Interviewer: What is the target?

Designer: A TOBE domain-containing protein from Coraliomargarita sp. SDUM461003, possibly just one domain of it. The site combines an exposed strand, a neighbouring helix with aromatic side chains, and nearby loops.

Interviewer: The target sequence is: MGDRICVMKDGNIMQVDEPLKLYNDPQNMFVASFIGSPPMNFFPGACFEDGDSHYFAEDPSEDGEAFTLKLEGHMVSAAKKQGTQPAVFGVRPEDIEVSGEKSESSITAIIDVAEPMGAETYLYLNTPTGRAFIAKVQAEHAFAIGQTVHLKFNQERTALFDQASENVVKGA

The starting design, an 82-residue minibinder, is: SLTVLEELKEKYGNEYAIIIHMERDEDGEVDIEYTVRPVPYYEEPANEEGVEVEYEFLSDDEVEFTVYFPDGEEKTFTIDLN

Folding the sequences together gives this model.
């Protein structure tokens, strides 16, 4: 299909690429928000290093415990480039799955609504800090309002953005 | 659902995107369509802002776009389709 899509915000060209590349490799949060339905989930925070490992920490809140997520693969490279500057962790709803275990590679969230949509269920979730987000999971699970779940992200497909510029952060 | 939509509306509620789709058909002809989309939270596209997009092929593989904004400003740029 050799399609090209140009996404503009006001008078600025935000990205011009093939549809799949815009979806998989958005150059900024604006494109990430407009390409894909539902939009990409965003978690403001910052990266840090502890020993040989890199982590993303959600911004703190008085409402609950902010999550810390161990980074993997290209997210480590992005974290090294970003340093400790304010960042945004991005993940698409379909790249989130329910985990049976709490780990440093998962986050904890509370189900607000579960909407069955045929083969898939849309989970409307909140982190303990009150950050709302959406996961698109297999319909084979029974979910209840108020249920606490543990979620893993497919970090091969996640993104890190610089909070100030909203541009994607890429490592080497 | 309402909470997620409210957060998106707060972040992008007064913004819109201009999305220009350039597709080469089976005959090698390039079809160009555009939409003006408000905040991407399940609303249908609407061009209530009065944005207009015009284009001119400079060659088989180059298209020059001119975008006209409601405030009278213009933006011209070229996209290579290769």
């Amino acid at each position: 299909m050799g399609d090209r899509i140009c996404v503009m915000k006001d008078g600025n060209i935000m990205q011009v690429d093939e549809p799949l590349k815009l979806y998989n490799d958005p150059q900024n949060m604006f494109v990430a928000s407009f390409i894909g339905s539902p939009p990409m989930n965003f978690f403001p925070g910052a990266c840090f290093e502890d020993g040989d490992s890199h982590y993303f920490a959600e911004d703190p809140s008085e409402d609950g415990e902010a999550f810390t997520l161990k980074l993997e693969g290209h997210m480590v490279s992005a974290a090294k480039k970003q340093g400790t500057q304010p960042a945004v962790f991005g993940v698409r709803p379909e790249d989130i799955e329910v985990s049976g275990e709490k780990s440093e590679s998962s986050i904890t969230a509370i189900i607000d609504v579960a909407e069955p949509m045929g083969a898939e269920t849309y989970l409307y979730l909140n982190t303990p800090t009150g950050r709302a987000f959406i996961a698109k999971v297999q319909a084979e699970h029974a979910f209840a309002i108020g249920q606490t779940v543990h979620l893993k992200f497919n970090q091969e497909r996640t993104a890190l953005f610089d909070q100030a510029s909203e541009n994607v952060v890429k490592g080497a | 659902s309402l909470t997620v939509l409210e957060e998106l509306k707060e972040k992008y509620g007064n913004e819109y995107a201009i999305i220009i789709h350039m597709e080469r058909d089976e005959d090698g002809e390039v079809d160009i369509e555009y939409t003006v989309r408000p905040v991407p939270y399940y609303e249908e596209p609407a061009n209530e802002e009065g944005v207009e997009v015009e284009y001119e092929f400079l060659s088989d593989d180059e298209v020059e776009f001119t975008v006209y904004f409601p405030d009278g400003e213009e933006k011209t740029f070229t996209i290579d389709l290769n």

How do they meet?

Designer: The binder's first strand pairs with the target's backbone from Arg4 to Met8, with its helix and last strand making contacts on either side. All structures and binding effects here are computed predictions, not measurements.

Interviewer: Should I prioritize alanine in place of the binder's Pro38, a loop residue that grazes the target's Phe34?

Designer: No, predicted binding falls. Alanine makes no steady contact, and the binder's helix loses its salt bridges to the target's Arg131 and Glu166. Proline's rigidity may help position the surrounding structure.

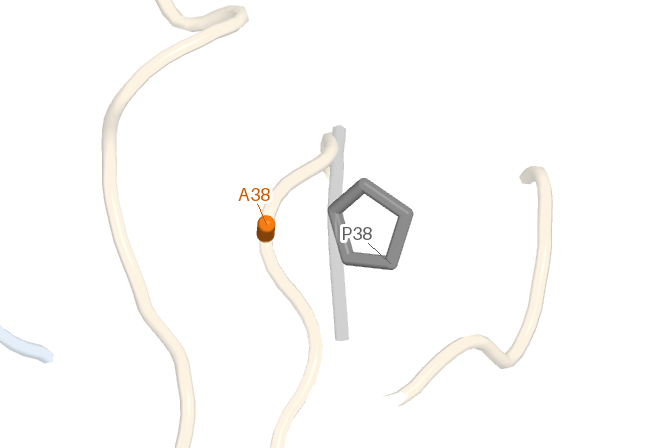
Alanine in place of Pro38, with the old binder laid onto the new pose and no target residue near enough to draw; close-ups show old side chains gray, new ones orange and target residues blue. In every panel, a dashed line is a polar contact in that particular model; a bond that most other predictions lack is treated as absent in the text.

Interviewer: The binder's Lys75, in its last strand, rests against the target's Gly11 and hydrogen-bonds to its backbone. Is aspartate in its place likely to be harmful?

Designer: Yes, very harmful by prediction, and no reliable pose emerges. Aspartate is shorter, oppositely charged and probably unable to donate that hydrogen bond.

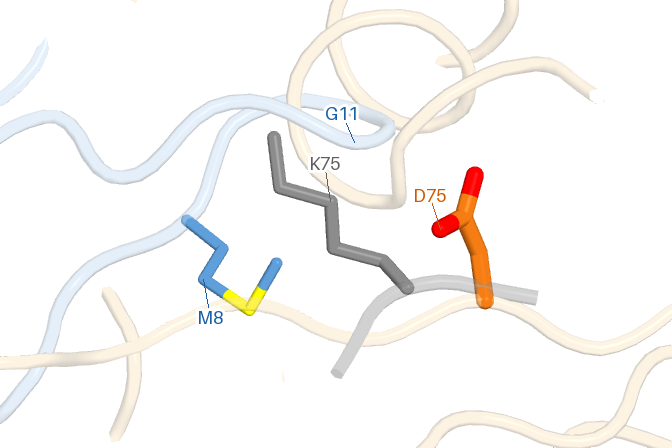
Aspartate in place of Lys75, laid onto the earlier design's pose, with the target's Met8 and Gly11.

Interviewer: The binder's loop residue Tyr42 has no steady target contact. What happens to affinity with tryptophan in its place?

Designer: Predicted affinity falls. Tryptophan only brushes the target's Ser33. Packing appears elsewhere against the target's Phe30 and Phe42, but the binder's His21 and Met22 lose the target's Ile5. The larger ring may disturb the fit along the paired strands.

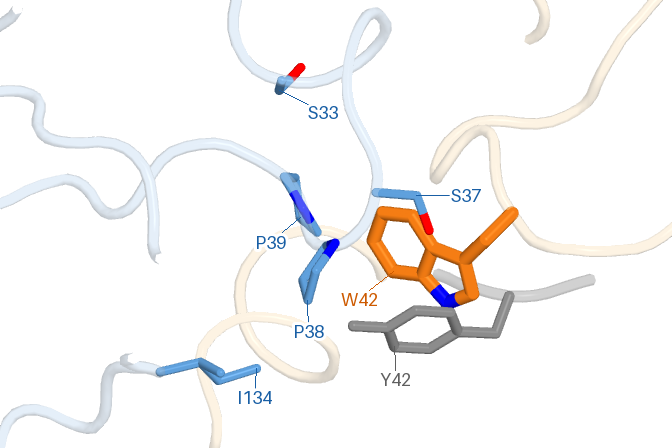
Tryptophan in place of Tyr42, near the target's Ser33, Ser37, Pro38, Pro39 and Ile134.

Interviewer: Near the binder's end, Leu81 lightly touches the target's Arg4. Is tyrosine in its place likely to make the binder stickier?

Designer: No, it is predicted to be far less sticky, with no dependable pose. So light a contact doesn't explain that; leucine may support the binder's own packing.

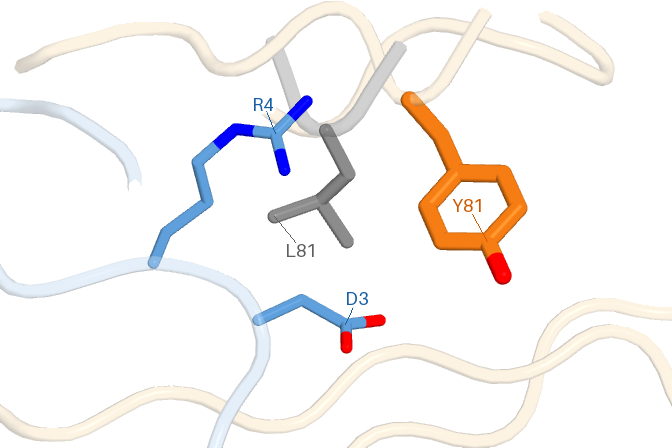
Tyrosine in place of Leu81, beside the target's Asp3 and Arg4.

Interviewer: What's the verdict on asparagine in place of Tyr12, which leans from the binder's helix onto the target's Phe30?

Designer: Strongly unfavourable for predicted binding, and the complex has no convincing arrangement. A small polar amide probably cannot replace the broad surface of an aromatic ring.

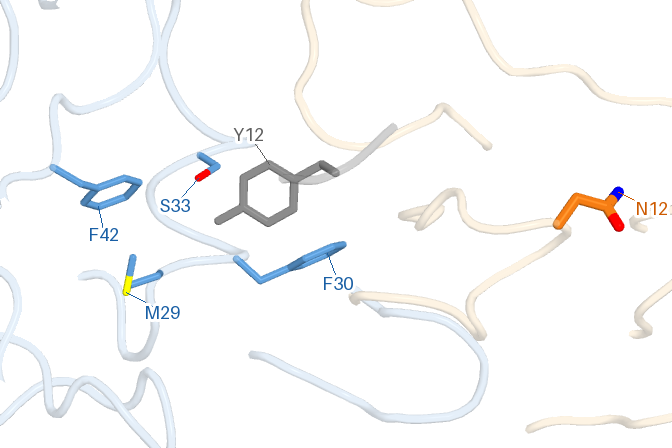
Asparagine in place of Tyr12, laid onto the earlier design's pose, with the target's Met29, Phe30, Ser33 and Phe42.

Interviewer: Glu23, in the binder's first strand, lies against the target's Asp3, which is also negative. Should I prioritize alanine in its place?

Designer: Yes, predicted binding rises. Alanine hardly touches that aspartate, so the gain probably comes from removing repulsion. This variant becomes the parent sequence.

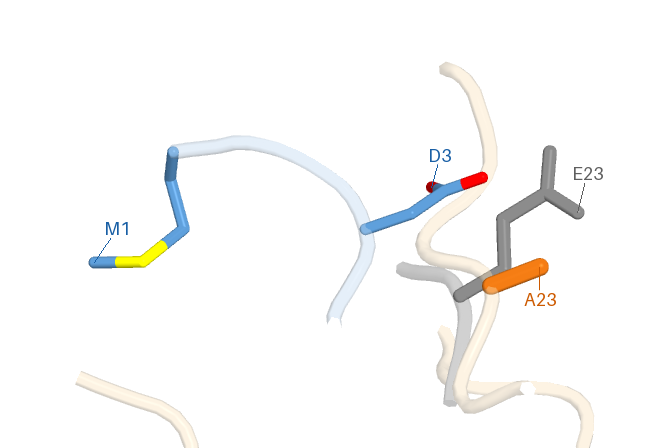
Alanine in place of Glu23, near the target's Met1 and Asp3.

Interviewer: Next door, the binder's Arg24 contacts the target's Met1 and makes a backbone hydrogen bond to its Asp3. Is tyrosine in its place likely to be harmful?

Designer: No, the prediction is about neutral, so the parent sequence stays. Tyrosine keeps both interactions and adds the target's Gly2, while the binder's Asp80 loses its hydrogen bond to the target's Arg4. Backbone bonding needs no particular side chain, which may explain the tolerance.

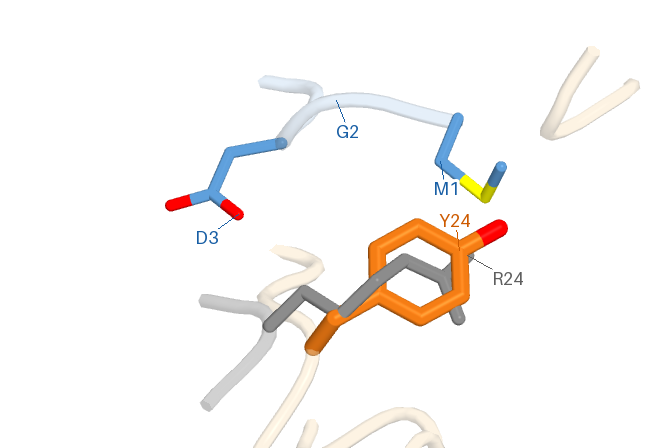
Tyrosine in place of Arg24, with the target's Met1, Gly2 and Asp3.

Interviewer: The binder's Leu81 now skims the target's Met1 and Arg4. What happens to affinity with glutamine in its place?

Designer: Modelled affinity drops sharply. Glutamine still skims the arginine, and the binder's Met22 loses contact with the target's Ile5. Both tyrosine and glutamine add a polar group, so I infer that this spot needs leucine's shape and greasiness, perhaps for the binder's fold.

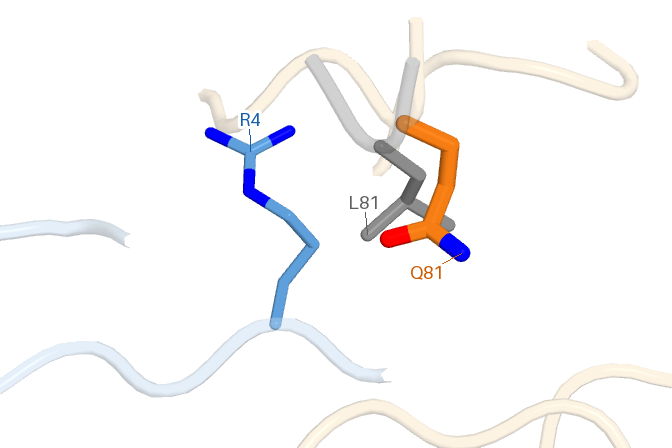
Glutamine in place of Leu81, beside the target's Arg4.

Interviewer: The binder's loop residue Tyr41 sits against the target's Pro39. Is methionine in its place likely to make the binder stickier?

Designer: No, predicted binding is about the same, and the swap isn't kept. Methionine has no steady contact, but the binder's Val39 picks up the target's Phe34, which may compensate.

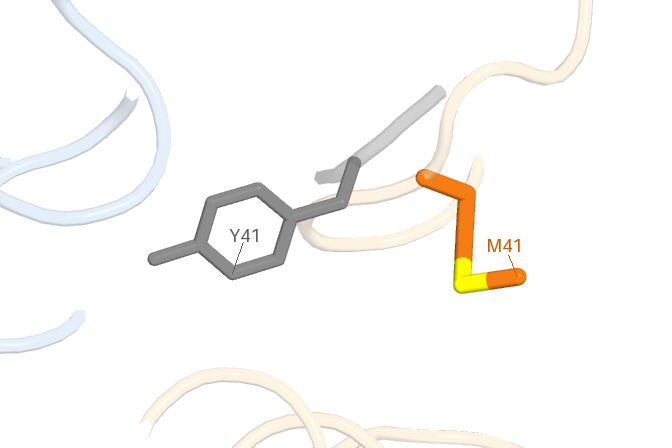
Methionine in place of Tyr41, with the old binder laid onto the new pose and no target residue near enough to draw.

Interviewer: Ala17, in the binder's first strand, nestles against the target's Phe30 and Phe34. What's the verdict on glutamate in its place?

Designer: Very unfavourable, with much weaker predicted binding and no reliable pose. Fitting a longer, charged side chain against those rings probably means crowding them and giving up contact with water.

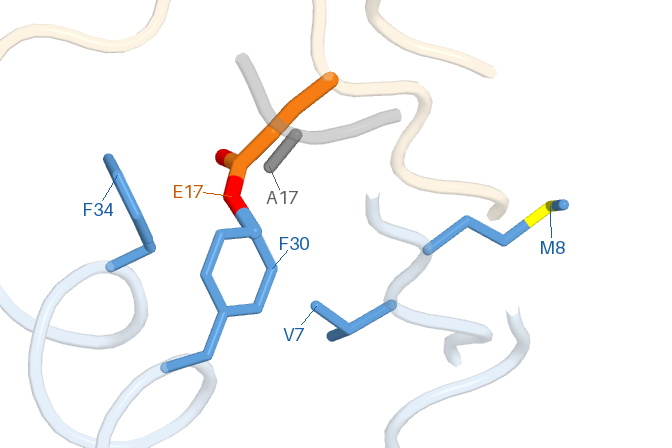
Glutamate in place of Ala17, with the target's Val7, Met8, Phe30 and Phe34.

Interviewer: Should I prioritize asparagine in place of Ala17, against the same two rings?

Designer: No, predicted binding falls steeply here too, again without a trustworthy pose. Asparagine is neutral, so charge alone can't explain both results. The position seems to need something small and nonpolar, though these variants don't separate size from polarity.

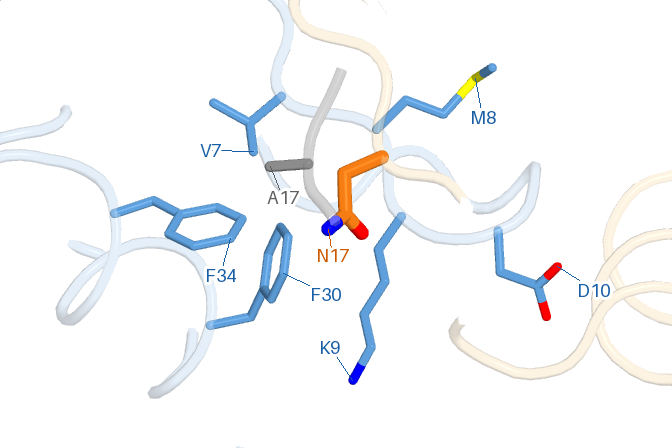
Asparagine in place of Ala17, with the target's Val7 to Asp10, Phe30 and Phe34.

Interviewer: Phe77, in the binder's last strand, covers the target's Cys6, Met8 and Ile13. Is leucine in its place likely to be harmful?

Designer: Yes, the predicted harm is large, and the pose is uncertain. Leucine is hydrophobic too, which suggests this patch needs the ring's breadth and flat shape.

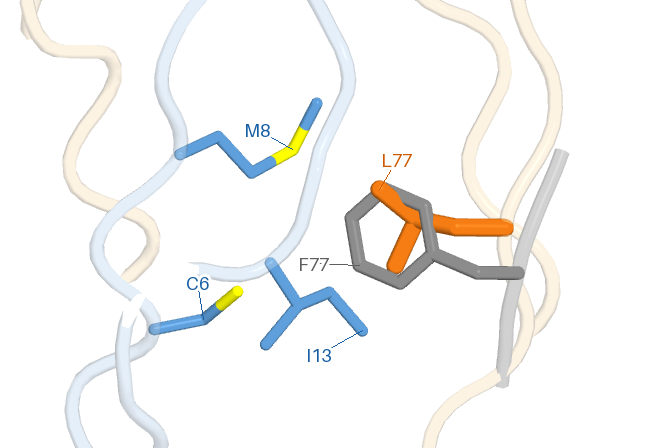
Leucine in place of Phe77, with the target's Cys6, Met8 and Ile13.

Interviewer: In the current parent sequence, Tyr12 contacts the target's Ser33. What happens to affinity with valine in its place?

Designer: Predicted affinity falls a long way. Valine makes no steady contact and the binder shifts. New backbone hydrogen bonds form to the target's Met8 and Asp10, but the binder's Val4 loses the target's Ala132 and Ile134, and its Glu15 loses a salt bridge to the target's Lys9. Asparagine and valine both lack tyrosine's reach and both suit helices poorly; either could matter.

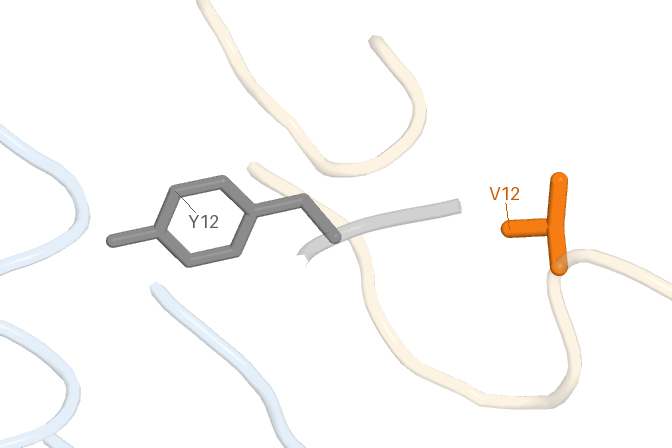
Valine in place of Tyr12, with the old binder laid onto the new pose and no target residue near enough to draw.

Interviewer: Arg37, in the binder's second strand, lies against the target's Phe34. Is histidine in its place likely to make the binder stickier?

Designer: Yes, it is predicted to be stickier, and it joins Ala23 in the parent sequence. Histidine keeps that contact. The binder's Glu15 now presses against the target's Lys9 and Asp10, and its Tyr16 gains a backbone hydrogen bond to that aspartate, although its Lys75 stops packing against the target's Gly11. A compact ring may let this region settle closer.

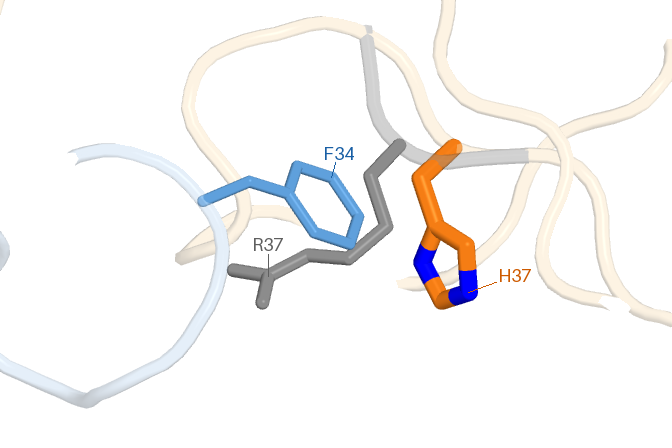
Histidine in place of Arg37, against the target's Phe34.

Interviewer: That loop residue, the binder's Glu15, forms a salt bridge with the target's Lys9 but also sits near its negative Asp10. What's the verdict on serine in its place?

Designer: Favourable: predicted binding improves, and the swap is carried forward. Serine still touches the lysine and hydrogen-bonds to the aspartate. Elsewhere, the binder's Leu5 and Lys75 gain the target's Pro39 and Ile13 respectively, while its Val67 loses the target's Met8. Trading repulsion for a hydrogen bond apparently outweighs the lost salt bridge.

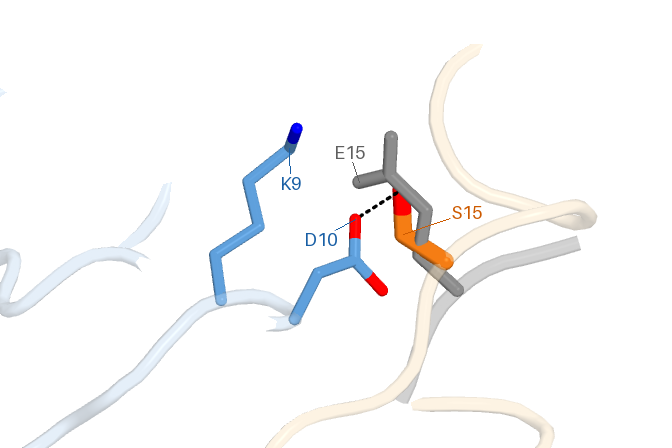
Serine in place of Glu15, with the target's Lys9 and Asp10.

Interviewer: Which design comes out best overall?

Designer: The one combining Ser15, Ala23 and His37. It is predicted to bind far better than the start, with a confidently modelled interface.

Its sequence is: SLTVLEELKEKYGNSYAIIIHMARDEDGEVDIEYTVHPVPYYEEPANEEGVEVEYEFLSDDEVEFTVYFPDGEEKTFTIDLN

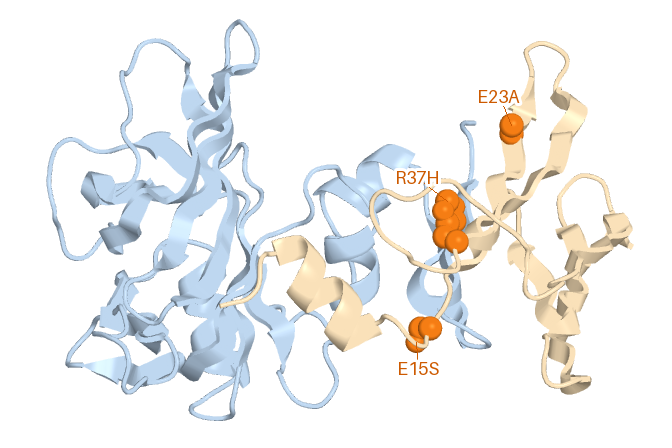
The whole final complex, with the target pale blue, the binder pale orange and side chains that differ from the start as orange spheres.

Interviewer: So what does this target want from a binder?

Designer: The predictions favor a strand whose backbone, at binder positions 18, 20 and 22, pairs with the target's Met8, Cys6 and Arg4. Against the target's Phe30 and Phe34, they favor a small nonpolar Ala17, flanked by the rings of Tyr12 and His37. On the other side, they favor aromatic Phe77 over the target's Cys6, Met8 and Ile13, and a long hydrogen-bond donor, Lys75, reaching the target's Gly11. The binder's helix also offers hydrophobic Val4 and Leu8, plus salt bridges from Glu7 and Lys11, though no variant swaps these.

Binder positions 24 and 41 tolerate the swaps tried, while Pro38, Tyr42 and Leu81 are best kept despite little direct contact. The predictions argue against shrinking the aromatics at binder positions 12 and 77, putting larger polar groups at 17, or placing acids beside the target's Asp3 and Asp10, where small neutral side chains fare better.